User: The target is a hemerythrin-like domain-containing protein from Paenibacillus.

Target sequence: MSTITVERLPYAAMDPGSQLSDALYYLKQQHEFLEADLLELQMLARGIGATGSRDSLKTDLHQLKVRAERFLKFFQQYQQDEQETLFPIVDLYTGDKMGPTAVMKQEYNMAVHNLRLFFQALKEDSQTLDPLCAKRSVSHVLQSCFILLEHMRKEKEWVFPLAEQMLTDIEQFYS

Starting binder: DEDKKDIKKYKKELEKILKEIEKLRQEMEENADDPELQMELFKRLDPLWDEWFKAWMKFIKMIRKERRRRRKKRRRRRR

This is the structural model for those sequences.
């Protein structure tokens, strides 16, 4: 009766190691792509206004918008993957009242809010292209980049290494 | 005995840091429409996470050490 259930239950319950290992490998690869894309977005935003031409400003802002939209689409998927695979396991390992993953979700929301402000400002200012409004719009992208670069630094420095320790702990269960 | 003191120490440190983190997180949620305050709170919160993770990594190392010691003890009793 319970012998079969106990044997299967420990295997089923304690074999998330390959799933975590696969998820961590995937997330690390996406993290590298997103970090590079985010640094390019930041560099593009910092360069806007350097030439001083209103015609190049309109083109540059459109380019920034397109790059930000593409980045956000990929980051939303990455963040969803984290929330579905990595964060629940980290929360289980550290406790159900754990603050780090909740704060990382909040960082994502702050960054998305800033990008939304940028997109909305471009819709409202599409005809005028006022340099001061453009500078304020670009500052929303720069604030989002700052938040997300710190977010990704903490993942690299702390969250991924924590997950690697969990893999070690799961492996010791089978030995 | 030194390991038990370290585990208790790091657990206390973790709880202290988390309490401050939760206070700041709640303040950020309550002030979501104030970007300057959000950035100020983020700058205060960010280094607390570095401190929390440092303490957590030490705490989990002590817990893993204790688990390995108990596993070795069970093996020896079975012979």
């Amino acid at each position: 009766m319970s012998t079969i259930t106990v044997e299967r239950l420990p295997y089923a319950a304690m074999d998330p190691g390959s799933q975590l290992s696969d998820a961590l490998y995937y997330l690390k690869q996406q993290h590298e792509f997103l970090e590079a894309d985010l640094l390019e977005l930041q560099m593009l935003a910092r360069g806007i206004g350097a030439t001083g031409s209103r015609d190049s400003l309109k083109t540059d802002l459109h380019q920034l918008k397109v790059r930000a939209e593409r980045f956000l689409k990929f980051f939303q998927q990455y963040q969803q993957d984290e929330q579905e695979t990595l964060f629940p396991i980290v929360d289980l390992y550290t406790g159900d009242k754990m603050g780090p993953t909740a704060v990382m979700k909040q960082e994502y929301n702050m960054a998305v809010h800033n990008l939304r402000l940028f997109f909305q400002a471009l819709k409202e200012d599409s005809q005028t292209l006022d340099p001061l409004c453009a500078k304020r719009s670009v500052s929303h992208v720069l604030q989002s980049c700052f938040i997300l670069l710190e977010h990704m630094r903490k993942e690299k420095e702390w969250v991924f290494p924590l997950a690697e320790q969990m893999l070690t702990d799961i492996e010791q269960f089978y030995s | 005995d030194e390991d038990k003191k370290d585990i208790k120490k790091y657990k206390k440190e973790l709880e202290k840091i988390l309490k401050e983190i939760e206070k700041l997180r709640q303040e950020m949620e309550e002030n979501a429409d104030d970007p300057e305050l959000q950035m100020e709170l983020f700058k205060r919160l960010d280094p607390l996470w570095d401190e929390w993770f440092k303490a957590w990594m030490k705490f989990i190392k002590m817990i893993r050490k204790e688990r390995r010691r108990r596993r070795k003890k069970r093996r020896r009793r079975r012979r």

All structures and binding outcomes here are predicted, not measured.

Is predicted binding enhanced by the binder mutant F42L/D46Y/D50L?

Advisor: No, greatly diminished, with no reliable pose. The binder's F42 originally lies against the target's E107, M110, F146, I147 and E150, while D46 and D50 form salt bridges with the target's R153, and D46 also with K154. Shrinking the ring or removing the charges could each be costly.

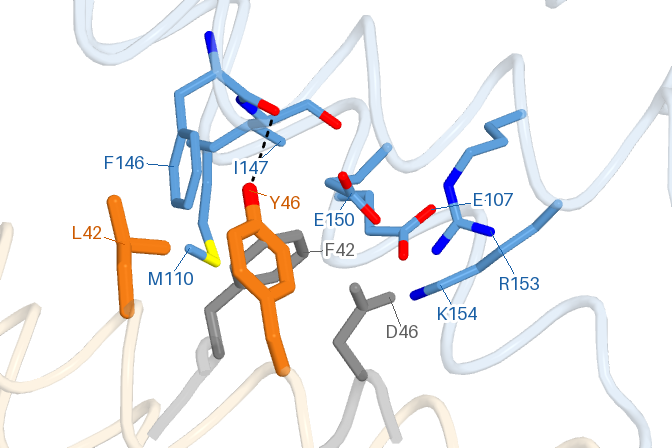
D46Y and F42L near the target's F146, R153 and K154, with old side chains gray, new ones orange and target residues blue. Only one of the repeated predictions is pictured each time, with dashes for its possible hydrogen bonds; only those that persist from model to model count as bonds in the text.

User: Is E22Q/F53L/K54R/R67N predicted to bind less or more avidly than the starting design?

Advisor: Far less avidly. L53 keeps the target's P100 and W158 but loses V159, and R54 touches W158 as lysine does. Positions 22 and 67 have little or no contact. Position 53 is a suspect, though such small contact changes hardly explain the drop.

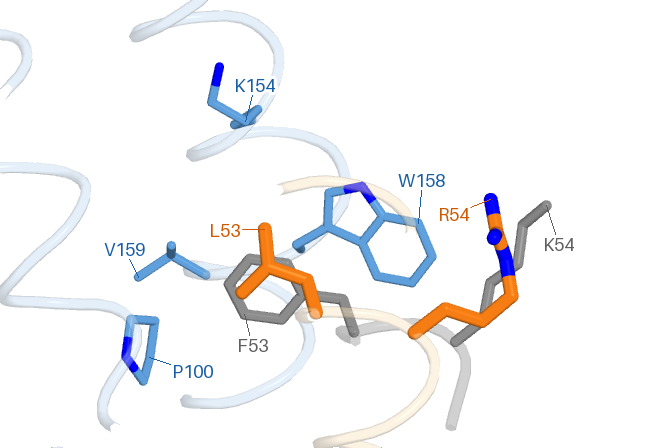
F53L and K54R beside the target's P100, W158 and V159.

User: In what direction, if any, would F42K/W52Q/M57H move predicted binding?

Advisor: Sharply downward, without a dependable pose. Besides F42, this replaces W52, which covers the target's T94, M98 and P100, and M57, which meets W158, L162 and Q165. Polar replacements probably suit these largely hydrophobic patches poorly.

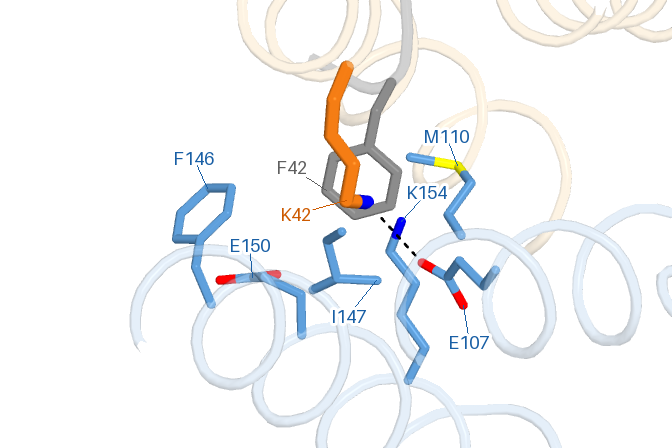
F42K near the target's M110, F146 and I147.

User: Is predicted binding enhanced by M57F?

Advisor: Yes, enhanced. On the second helix, F57 keeps the target's W158 and L162 and trades Q165 for P161. The ring may fit this nonpolar patch better in the present setting. This becomes the best design so far.

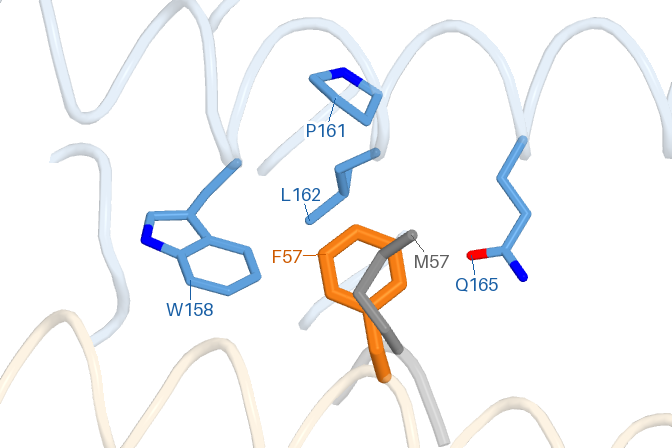
M57F beside the target's W158, P161, L162 and Q165.

User: Should A32W bind less or more avidly than that?

Advisor: About equally avidly, by prediction. This loop position gains contact with the target's N109, M110 and H113, while the binder's R25 loses its hydrogen bond to Q106. The changes may offset each other, and A32 stays.

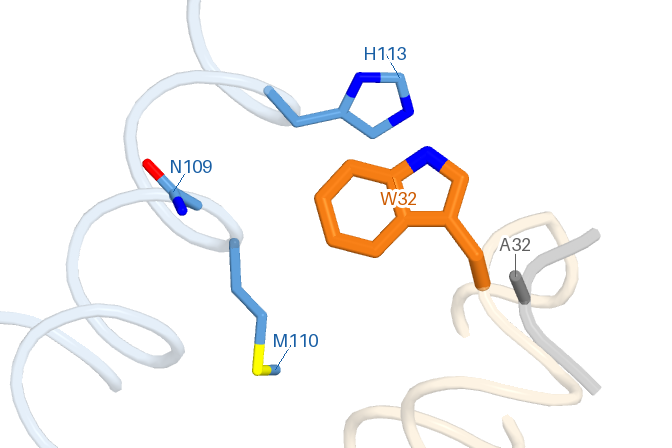
A32W near the target's N109, M110 and H113.

User: Which way would E22D/F42I/F53D move predicted binding?

Advisor: Far downward, and no convincing pose emerges. E22 only grazes the target's M98, but both phenylalanines are well embedded. Losing their rings, and putting a charge where the target offers P100, W158 and V159, plausibly undermines the interface.

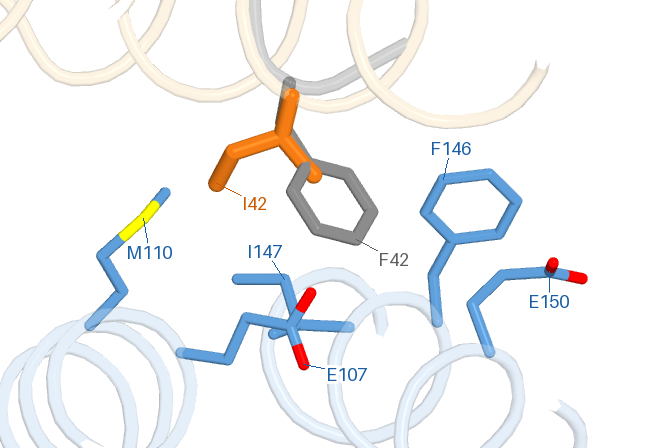
F42I, laid onto the earlier design's pose, near the target's M110, F146 and I147.

User: Does F53V alone enhance predicted binding?

Advisor: No, it greatly diminishes it. Valine retains the target's W158 but loses P100 and V159, and the binder's D50 and K54 also lose their hold on W158. A short, branched side chain apparently cannot span this site.

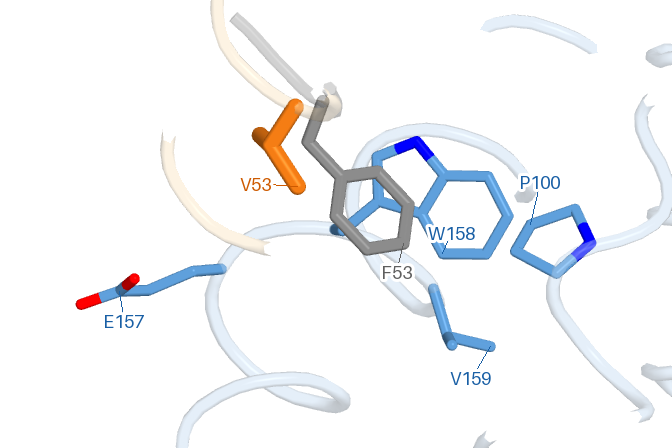
F53V with the target's P100, W158 and V159.

User: Is L18M/R25Q/F57L expected to bind less or more avidly than the best design so far?

Advisor: Less avidly. M18 settles against the target's M98, while Q25 leaves M98 but keeps the hydrogen bond to Q106. L57 retains W158 and L162 and gives up P161. That loss may matter, but it is not isolated.

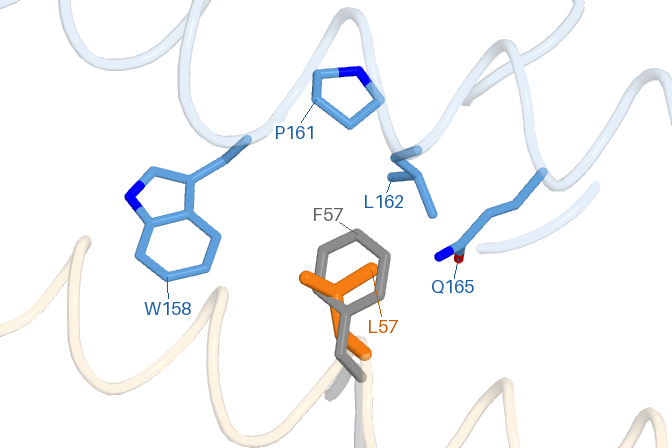
F57L beside the target's W158, P161 and L162.

User: In what direction would I21M move predicted binding?

Advisor: It stays about put. On the first helix, I21 has no steady contact, and methionine just brushes the target's V103. Small gains and losses elsewhere seem to cancel, so I21 remains.

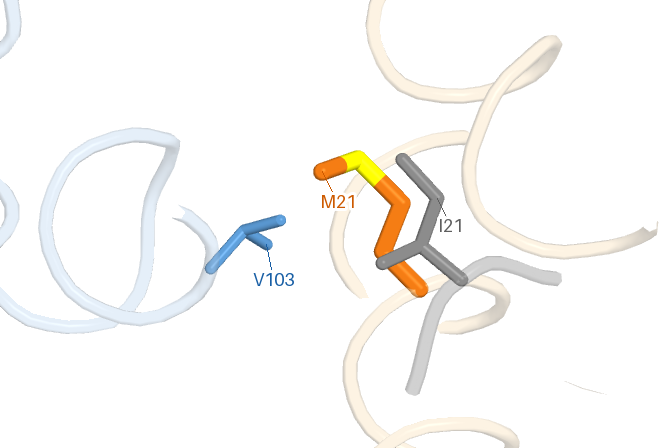
I21M near the target's V103.

User: Is predicted binding enhanced by M39E/D46T/F53W?

Advisor: No, greatly diminished, and the pose shifts. E39 largely abandons methionine's contacts with the target's Q143, F146 and I147. T46 touches R153 but cannot form aspartate's salt bridges. W53 adds contact with K154, yet its bulk or either loss could displace the binder.

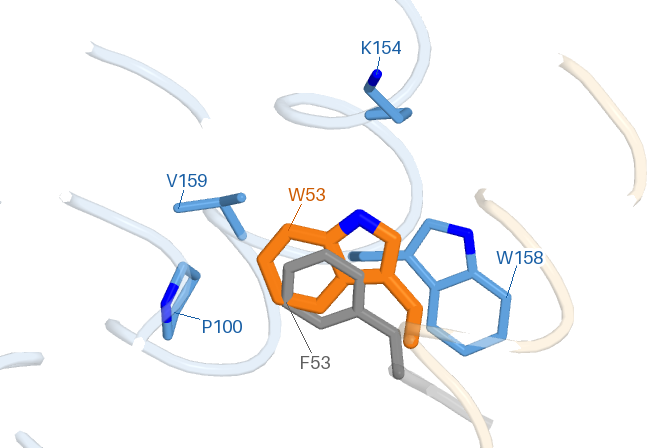
F53W among the target's P100, K154, W158 and V159.

User: Should L18T/P35L/F42Y/R76P bind less or more avidly?

Advisor: More avidly, the prediction says. Y42 keeps the ring against the target's M110, F146 and I147 and adds hydrogen bonds to E107 and K154, which seems apt for a hydrophobic patch with a charged rim. T18 rests on the target's M98, L35 reaches L117, and P76 makes no steady contact. Credit cannot be divided, and all four carry forward.

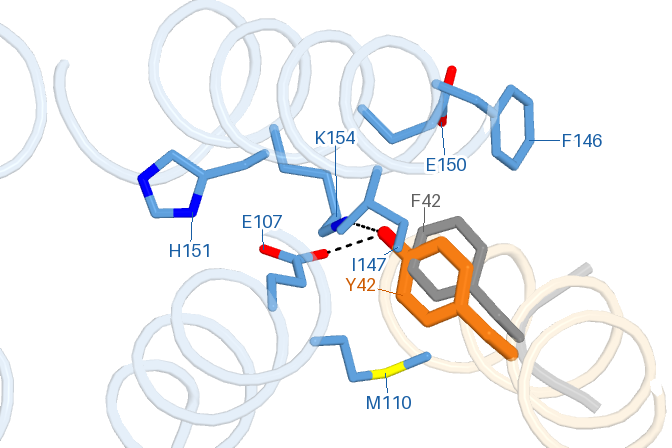
F42Y among the target's E107, M110, F146, I147 and K154.

User: Which way would L35Q/F53M/F57A move predicted binding?

Advisor: Upward. Q35 still meets the target's L117. M53 holds P100 and W158 without V159, and A57 keeps only W158. Meanwhile the binder's W49 gains contact with M104 and a hydrogen bond to the P100 backbone, and L45 meets V103. Slimmer side chains may let the helix seat better. This is now the best design so far.

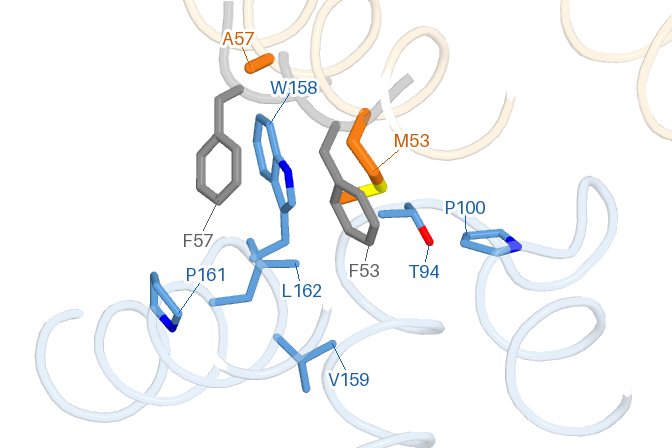
F53M and F57A near the target's P100, W158, P161 and L162.

User: Is predicted binding enhanced by the reversion M53F?

Advisor: No, diminished. The ring adds the target's K154 and V159, but the binder loses the hydrogen bonds from Y42 to K154 and from W49 to P100. In this setting, flexible methionine seems to accommodate its neighbours better, so it stays.

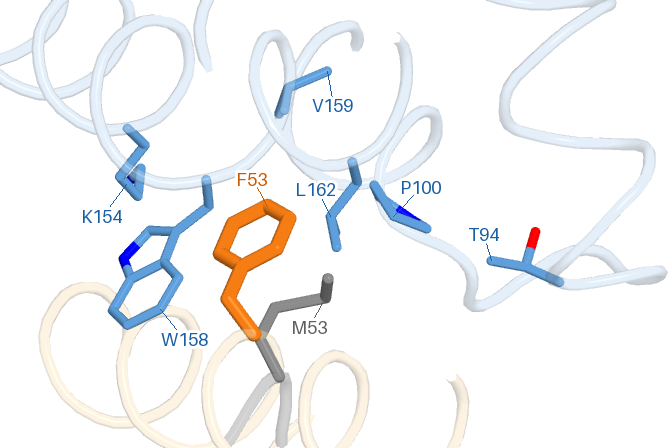
M53F beside the target's P100, K154, W158 and V159.

User: Is K54R predicted to bind less or more avidly?

Advisor: About equally avidly. Either long, positive side chain can lie along the target's W158, and K54 is kept.

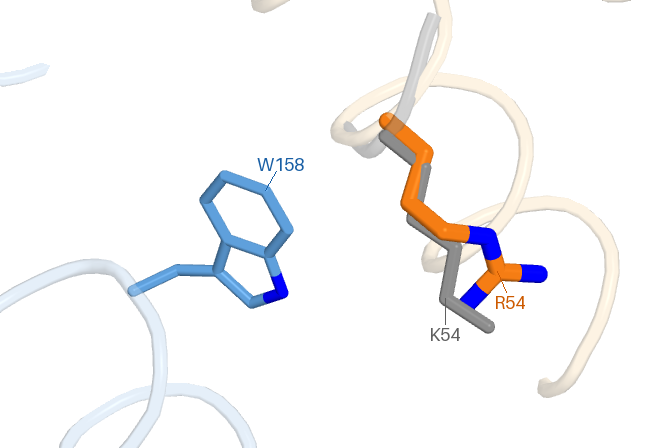
K54R beside the target's W158.

User: Where would A32W move predicted binding in this background?

Advisor: Essentially nowhere. Here neither alanine nor tryptophan makes steady contact with the target, so the substitution is left out.

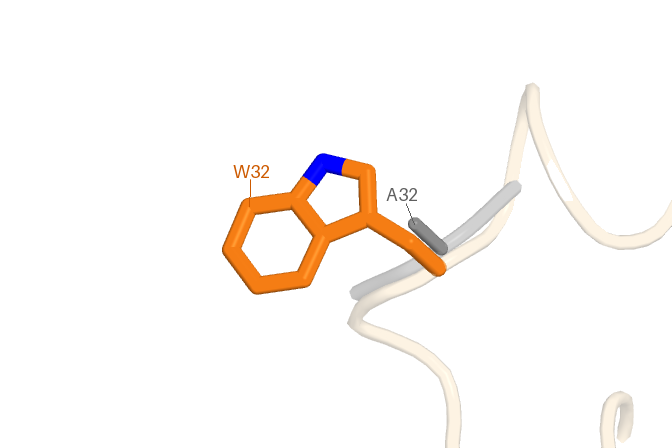
A32W, with no target residue close enough to be drawn.

User: Does A57P enhance predicted binding?

Advisor: No, it diminishes it. Position 57 loses the target's W158, the binder's W56 loses Y93 and L162, and Y42 loses its bond to K154. Proline lacks the backbone hydrogen a helix needs, so it probably distorts this one. A57 stays.

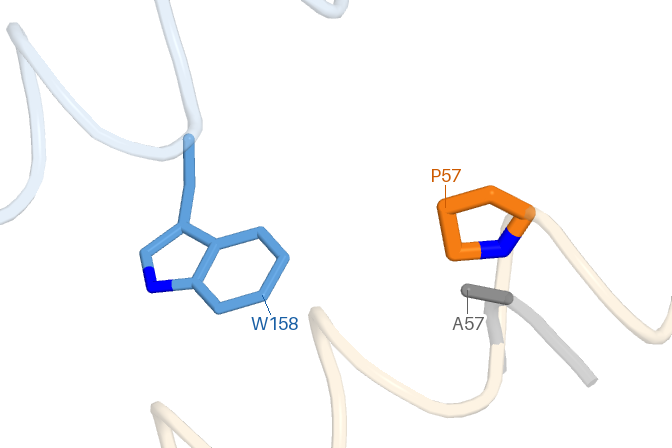
A57P near the target's W158.

User: Should Q38S/D46S/M53F bind less or more avidly?

Advisor: Less avidly, as modelled. Position 38 skims the target's M110 either way. S46 replaces the salt bridge to K154 with hydrogen bonds to E150 and K154. F53 adds V159, and Y42 again loses its bond to K154. Since M53F alone is unfavorable, the serines' effect is unclear.

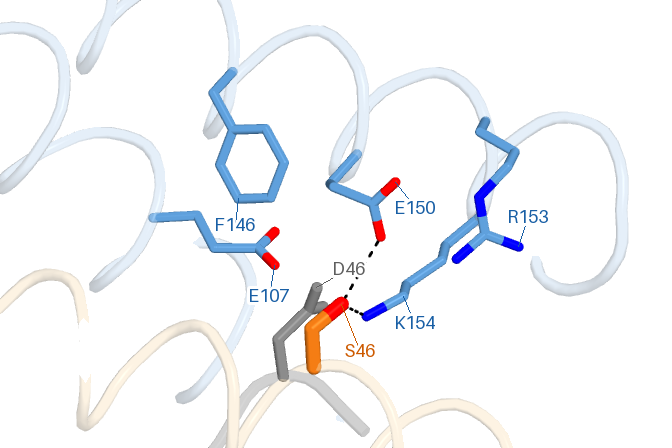
D46S near the target's E150, R153 and K154.

User: Which design is best overall, and what does this target want?

Advisor: The best carries L18T/P35Q/F42Y/F53M/M57A/R76P relative to the start. It has a confidently modelled interface and far better predicted binding.

Final sequence: DEDKKDIKKYKKELEKITKEIEKLRQEMEENADDQELQMELYKRLDPLWDEWMKAWAKFIKMIRKERRRRRKKRRPRRR

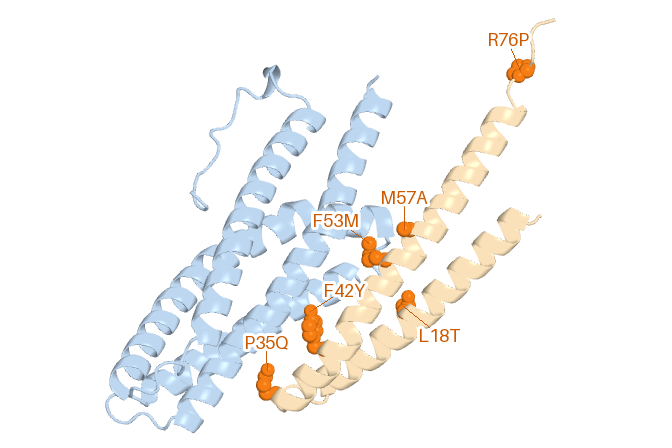
The final complex, with the target pale blue, the binder pale orange and side chains that differ from the start as orange spheres.

The predictions favor an interface carried by the binder's second helix. They favor an aromatic at 42 against the target's M110, F146 and I147, with tyrosine also bonding to E107 and K154. Position 53 appears to need a hydrophobic side chain long enough to reach the target's P100 and W158, with methionine preferred over phenylalanine in the final setting. Position 57 depends on context: phenylalanine helps alongside F53, while alanine suffices alongside M53.

The binder's W49, W52 and W56 cover the target's surface from Y93 to M104, M39 meets F146 and I147, and D46 and D50 pair with K154 and R153, though none of these is tested alone. The predictions argue against valine at 53 and proline at 57 and, from combined substitutions only, against removing the ring at 42 or the acids at 46 and 50. Extra bulk at 32 brings no predicted gain.